# Substitutions in a nanobody against a Bacteroidota DUF4242 protein

Target, a DUF4242 domain-containing protein from Bacteroidota (possibly one domain of it): MKKFVVERNLPGAGNLTPEELQQMSEVSCEAMKKLGKPYFWIQSFVTEDKIYCIHIAESEEVIREHARLGKFPVHSISEVKNIIDPLTSNPL

Starting nanobody (VHH): QLQLVESGGGLVQAGGSLRLSCTASGSTYQMGWFRQGPGKEREFVAVILWDSGSTYYVDSVKGRFTISRDNAKNTLYLQMNSLKSEDTAVYYCAAVSDGPDGALYWGKGTRVTVSS

Predicted structure:
């Protein structure tokens, strides 16, 4: 299982209403159930014209299969190799 | 809202065993375990797909940890054998709801400390 950052181009994403966001989230969750493979949707960051999704899955292929099932755009898929924050400056 | 109640953490000597439990308040598509060691990010440990019973593990625990479920009790288990000091972490139950929201829910965590 690997963590991915998925970048999606969705013009006008920042103007989506709470109802529209709920409907998109329901579609994403239905697509996860159709995969028949482990899939964790961690969080999504909705910006003006893009959505950045954090998922845990077995491979990039599983991410693309989820996107196909939910009809979500995929601009890029990047595997997270490390996570850093201010505490990284002070190692144990 | 899906609630997850964890138990079974504690202090154990290296080579020992512990069994973690997590009871879900509602239907789930999948449940699993993550852990966070000191100064580390939360990492995947194991997952079970609720209906099929298919299981997946991180390589570092294969052959030592066993994930299982009790459908009647809506309860997830993690049997941890041959524990190592590297297994010291807060263990988090995670579940994907089977409801229309399909959201990811987290337990509050249970601490496992493996002493030499």
């Amino acid at each position: 299982m690997k963590k991915f950052v998925v970048e999606r181009n969705l013009p006008g994403a920042g103007n989506l209403t709470p109802e529209e966001l709920q409907q998109m989230s329901e579609v994403s969750c239905e697509a996860m159930k159709k995969l028949g493979k482990p899939y964790f949707w961690i969080q999504s960051f909705v910006t003006e014209d893009k959505i950045y999704c954090i998922h845990i899955a077995e491979s990039e292929e599983v991410i693309r299969e989820h996107a196909r099932l939910g009809k979500f755009p995929v601009h890029s898929i990047s595997e997270v190799k490390n996570i850093i924050d201010p505490l990284t400056s002070n190692p144990l | 809202q899906l609630q997850l109640v964890e138990s079974g953490g504690g202090l154990v000597q290296a080579g020992g065993s512990l069994r973690l439990s997590c009871t879900a308040s509602g239907s789930t598509y999948q449940m699993g375990w993550f852990r966070q060691g000191p100064g580390k990010e939360r990492e995947f440990v194991a997952v079970i797909l609720w209906d099929s019973g298919s299981t997946y593990y991180v390589d570092s625990v294969k052959g030592r940890f066993t994930i299982s479920r009790d459908n009647a009790k809506n309860t997830l288990y993690l049997q941890m054998n041959s524990l190592k000091s590297e297994d010291t972490a807060v263990y988090y139950c995670a579940a994907v709801s089977d409801g229309p929201d399909g959201a990811l829910y987290w337990g509050k965590g249970t601490r496992v400390t493996v002493s030499s």

The site included a target helix bearing Cys29, Met32 and Lys33, the loop from Gly36 to Tyr39, and strand residues around Phe40. The target's Met1, Lys3, Ile56, Glu58 and Ile83 also took part. Numbering is sequential along each chain and follows no antibody scheme. All structures and outcomes were computed, so experiments might show something different.

## 1. Y29M + A94H

Binder Tyr29 packed against target Met32 and Lys33 and hydrogen-bonded to the Met32 backbone, while binder Ala94 grazed target Phe40. Together, the substitutions lowered predicted affinity. The variant had no reliable pose, so neither substitution could be singled out. The starting sequence remained the working design.

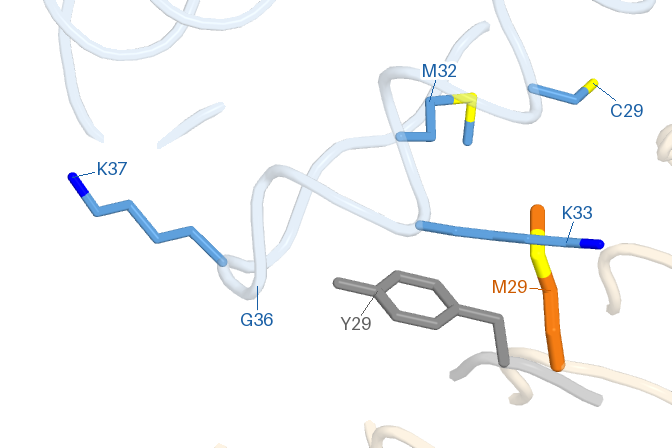
Y29M, with the old side chain in gray, the new in orange, and target Cys29, Met32, Lys33, Gly36 and Lys37 in blue. The close-ups each come from a single predicted structure, whose polar contacts are dashed; a bond that most other predictions lack is treated as absent in the text.

## 2. D98N

Binder Asp98 held target Lys33 through a salt bridge and a backbone hydrogen bond. Predicted affinity for this variant stayed about the same, and it was not kept. Asn98 only brushed the lysine, which suggested that the charge pair was worth little overall, as is common for salt bridges exposed to water.

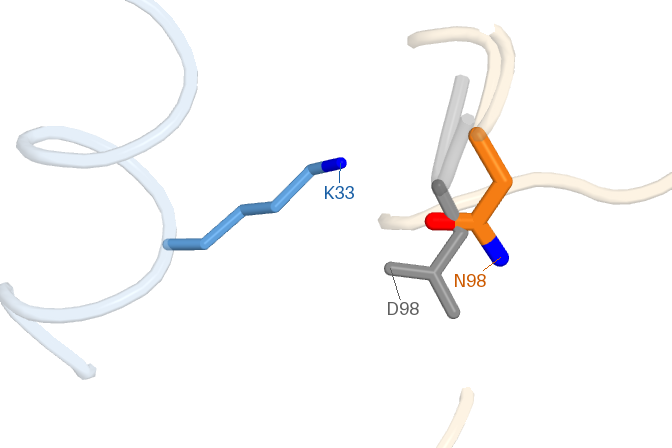
D98N beside target Lys33.

## 3. V96T

Binder Val96 lightly touched target Met32, Tyr39 and Phe40. Set against the working design, the variant came out ahead in predicted affinity, and V96T was carried forward. Thr96 packed against target Met32. Threonine keeps valine's size and branching but trades a methyl for a hydroxyl, which may have suited a partly exposed position.

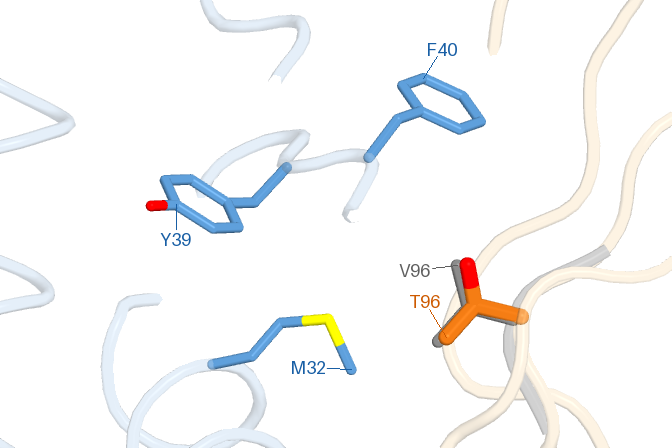
V96T with target Met32, Tyr39 and Phe40.

## 4. D101N

Binder Asp101 made only glancing contact with target Cys29. The substitution left modelled affinity essentially unchanged and was set aside. Asn101 touched the cysteine just as lightly, so the charge here appeared to matter little.

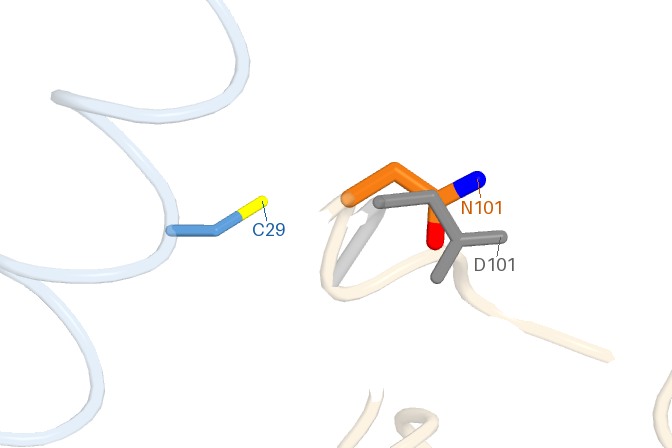
D101N near target Cys29.

## 5. V47M + P100N

Binder Val47 rested on target Pro38 and Phe40, and binder Pro100 skimmed target Glu26 and Cys29. Predicted affinity fell sharply, and the pair was dropped. No dependable pose emerged. A longer side chain at 47 could have crowded the interface, or losing proline could have loosened the binder's loop, but this variant could not separate the two.

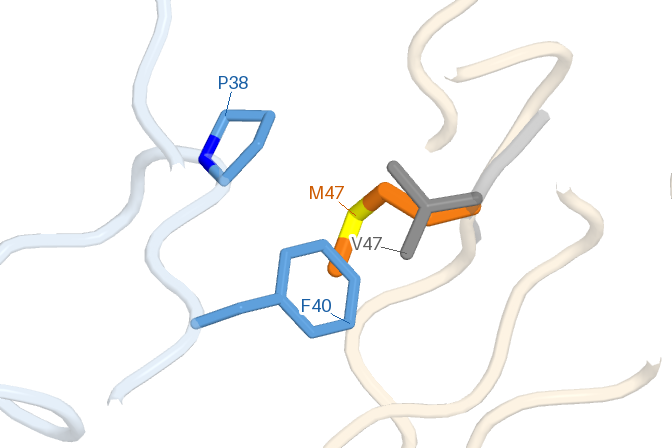
V47M with target Pro38 and Phe40.

## 6. Y29G

In the working design, Tyr29 hydrogen-bonded to the target backbone at Met32 and Lys37 and lay against Met32 and Lys33. The variant came out far behind that design in computed affinity and could not be placed on the target with confidence. Glycine removes both ring and hydroxyl and makes the chain more flexible, so an anchor had probably been lost.

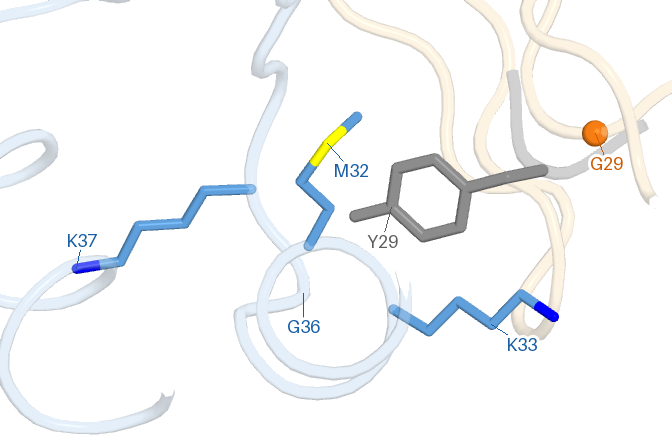
Y29G with target Met32, Lys33, Gly36 and Lys37.

## 7. D101L + G102I

Binder Asp101 and Gly102 both grazed target Cys29, and the glycine also brushed target Met32. These substitutions greatly lowered predicted affinity and were discarded. With no trustworthy pose, the cause remained uncertain. Two bulky hydrophobic side chains may have been more than this loop could accommodate beside the target helix.

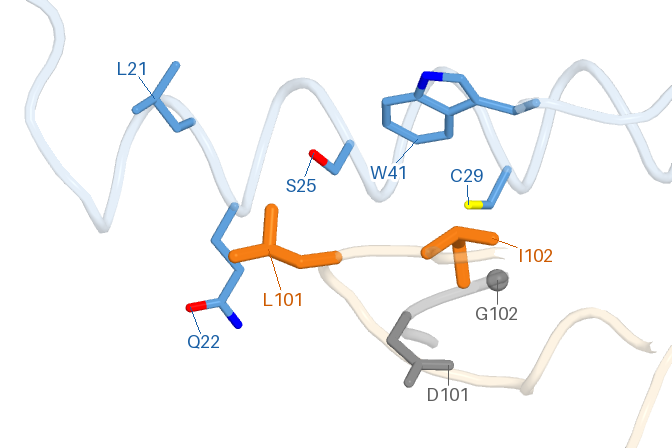
D101L + G102I laid onto the earlier design's pose, with target Leu21, Gln22, Ser25, Cys29 and Trp41.

## 8. T96W

Binder Thr96 sat against target Met32. Predicted affinity for the T96W variant dropped steeply, so threonine stayed. The modelling gave no convincing bound arrangement. Since valine and threonine had both fitted, the much larger indole ring probably exceeded the available space.

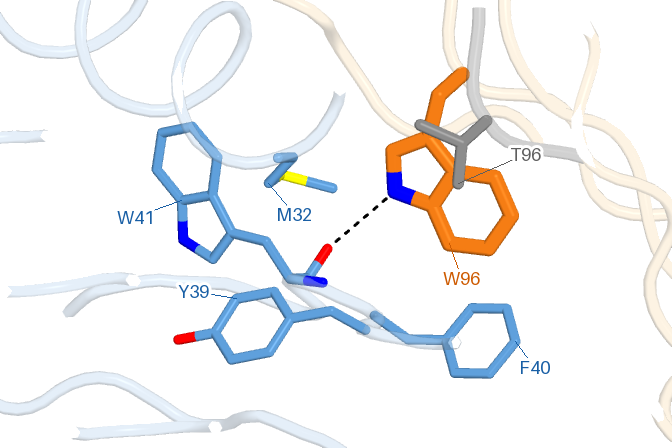
T96W with target Met32, Tyr39, Phe40 and Trp41.

## 9. Y56D + G99S

Binder Tyr56 packed against target Pro38 and Glu58, and binder Gly99 made a backbone hydrogen bond to target Lys33. The variant's predicted affinity came out about even with that of the working design, which was retained. Ser99 preserved the backbone bond, while Asp56 instead contacted target Met1 and hydrogen-bonded to its backbone. That new interaction may have offset the lost aromatic packing.

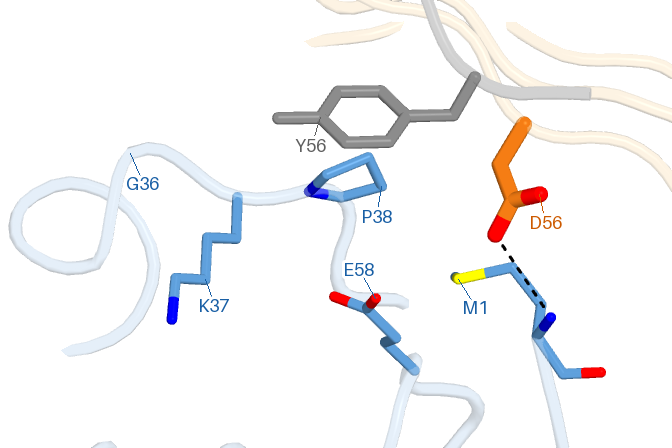
Y56D with target Met1, Gly36, Lys37, Pro38 and Glu58.

## 10. Y56L

Binder Tyr56, still lying against target Pro38 and Glu58, was next replaced alone. The substitution lowered predicted affinity and was not adopted. Leu56 kept both contacts and reached target Met1, but binder Gly99 lost its backbone bond to target Lys33. Unlike aspartate, leucine offered no hydrogen bond in exchange for the ring, and it may have shifted the binder slightly.

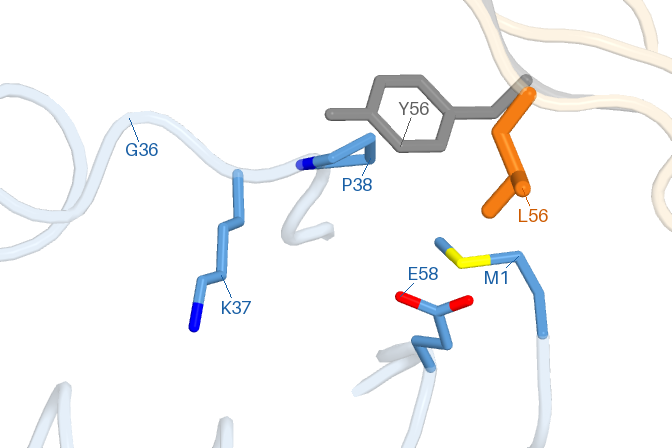
Y56L with target Met1, Gly36, Lys37, Pro38 and Glu58.

## 11. L49M + D98N

Binder Leu49 leaned on target Lys37, and binder Asp98 had its salt bridge and backbone bond to target Lys33. Predicted affinity went up, and both substitutions entered the working design.

Met49 covered target Pro38 as well as Lys37, Asn98 kept the backbone bond without the salt bridge, and binder Tyr29 gained packing against target Gly36. Because D98N alone had been neutral earlier, methionine's longer, flexible reach was the likelier cause, although L49M was not tested alone.

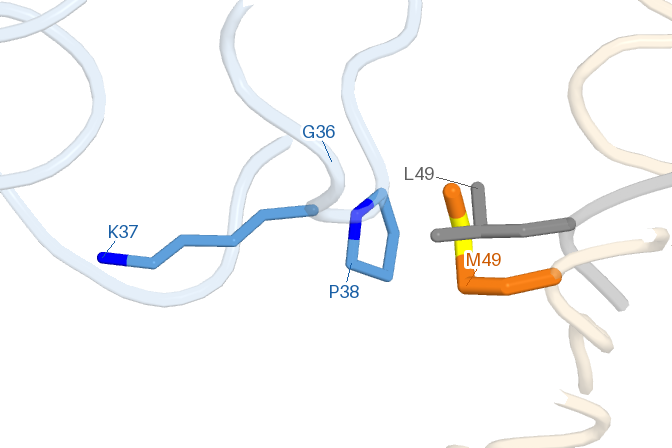
L49M with target Gly36, Lys37 and Pro38.

## 12. V47M

Binder Val47 still rested on target Pro38 and Phe40. Against the new working design, this variant came out far behind in modelled affinity. Met47 touched the same residues, but binder Phe44 lost its packing with target Phe40, as did binder Tyr29 with target Gly36. The longer side chain seemed to wedge the surfaces apart, and it could have sufficed to cause the loss in variant 5.

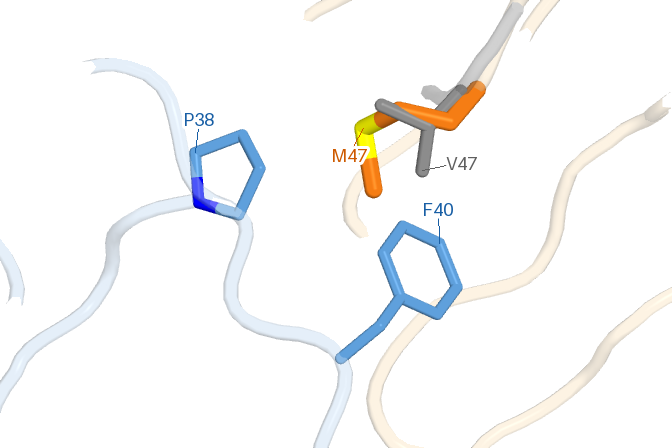
V47M beside target Pro38 and Phe40.

## 13. M49L + G99S

Binder Met49 spanned target Lys37 and Pro38, while the backbone of binder Gly99 bonded to target Lys33. The pair reduced predicted affinity and was left out.

Leu49 contacted target Gly36 and Lys37 but not Pro38, Ser99 had no stable contact, and binder Tyr29 lost its bond and packing to target Gly36. New packing of binder Pro100 against target Glu26, and binder Leu104 against target Ile42, apparently did not compensate. This fitted a preference for methionine at 49, though serine may have contributed.

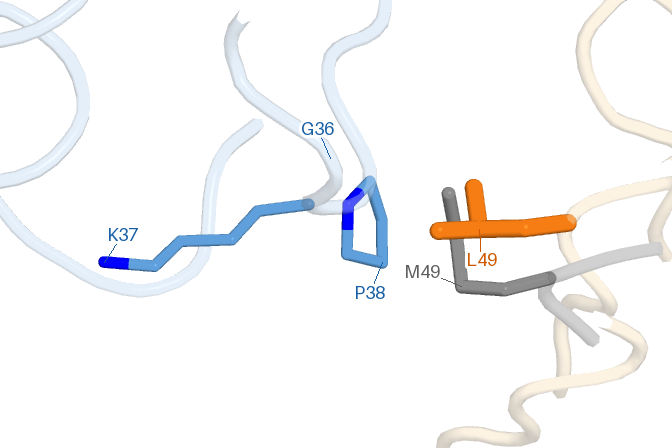
M49L with target Gly36, Lys37 and Pro38.

## 14. Y29T + Q30M

Binder Tyr29 packed at the end of the target helix and bonded to the backbone of target Met32, Gly36 and Lys37. Binder Gln30 bonded to the backbone of target Tyr39 and lay against Phe40. Predicted affinity went down by a large margin, and the working design stood.

Thr29 merely grazed target Lys33. Met30 packed along target Pro38, Tyr39 and Phe40 without a hydrogen bond, and binder Thr96 lost its packing with target Met32. Extra nonpolar contact seemed a poor replacement for the bonds to the target backbone, though each substitution's share was unresolved.

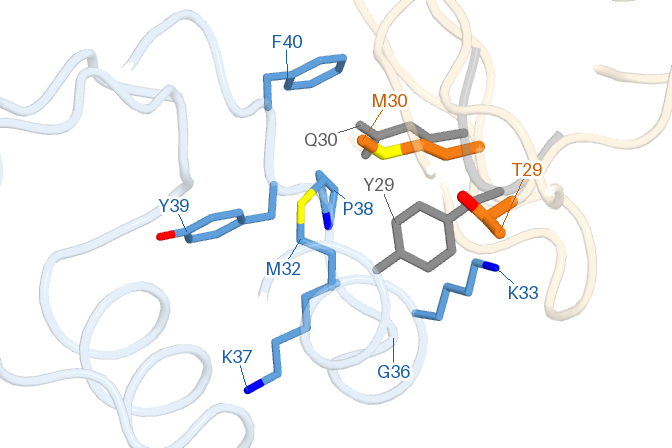
Y29T + Q30M with target Met32, Lys33 and Gly36 through Phe40.

## 15. G102L

Binder Gly102 lightly touched target Cys29, Met32 and Lys33. The variant's computed affinity came out far behind the working design's. Leu102 packed against those residues, but binder Tyr29 lost its bonds to target Gly36 and Lys37, along with its Gly36 packing. Bulk here probably displaced the tyrosine from more valuable contacts, consistent with the loss in variant 7, which had isoleucine at this position.

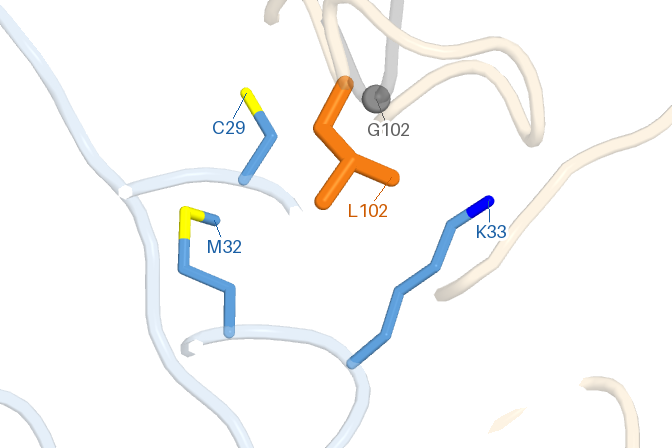
G102L with target Cys29, Met32 and Lys33.

## 16. A103G

Binder Ala103 had no consistent contact with the target. The substitution raised predicted affinity and was carried forward. Gly103 had no consistent contact either, so the contacts did not explain the gain. Glycine's greater backbone freedom may have let the loop settle more comfortably.

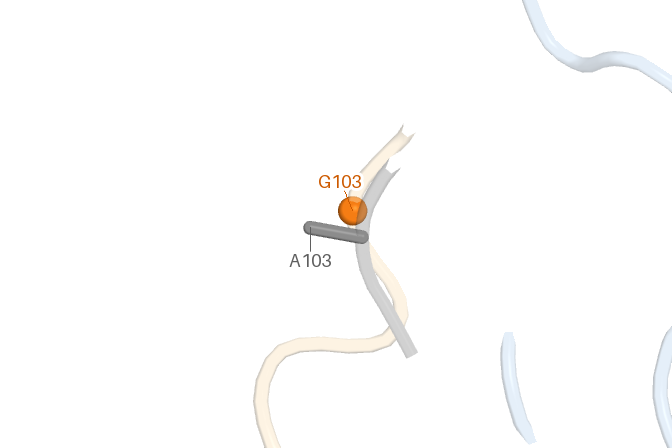
A103G, with no target residue close enough to be drawn.

## The final design

The best design overall carried L49M + V96T + D98N + A103G: QLQLVESGGGLVQAGGSLRLSCTASGSTYQMGWFRQGPGKEREFVAVIMWDSGSTYYVDSVKGRFTISRDNAKNTLYLQMNSLKSEDTAVYYCAATSNGPDGGLYWGKGTRVTVSS

Its predicted binding was far better than that of the starting nanobody, and its interface was modelled with moderate confidence.

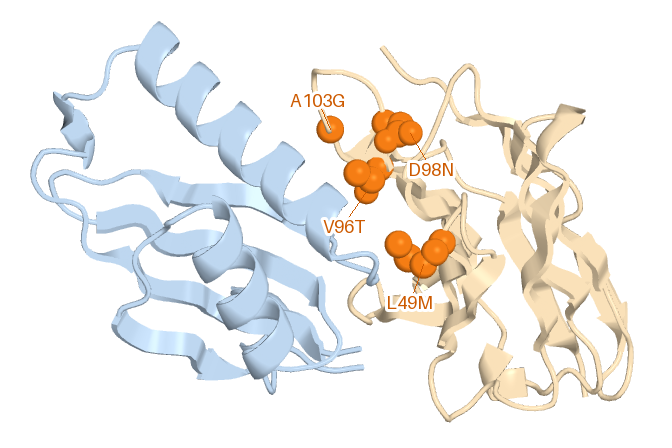
The final complex, with the target in pale blue, the binder in pale orange, and side chains that differ from the start as orange spheres.

## What this target wants from a binder

The predictions favored a binder that hydrogen-bonds to the target backbone between Met32 and Tyr39 and covers target Pro38 and Phe40 with nonpolar side chains. Binder Tyr29 appeared central, supplying both aromatic packing and hydrogen bonds, with Gln30 bonding alongside it. Binder Phe34, Phe44 and Leu104 surrounded target Phe40, and binder Glu41 paired with target Lys3, though these positions were never varied.

Elsewhere on the binder, the predictions favored compact, branched side chains at 47 and 96 (valine and threonine), probably methionine at 49, tyrosine over leucine at 56, and glycine at 102 and 103. Positions 98 and 99 held target Lys33 through their backbones, and negative charge seemed dispensable at binder positions 98 and 101.

They disfavored replacing binder Tyr29 or adding bulk at 47, 96 or 102. Even where a larger side chain kept or gained contacts of its own, predicted affinity fell when Tyr29 lost part of its hold on the target loop.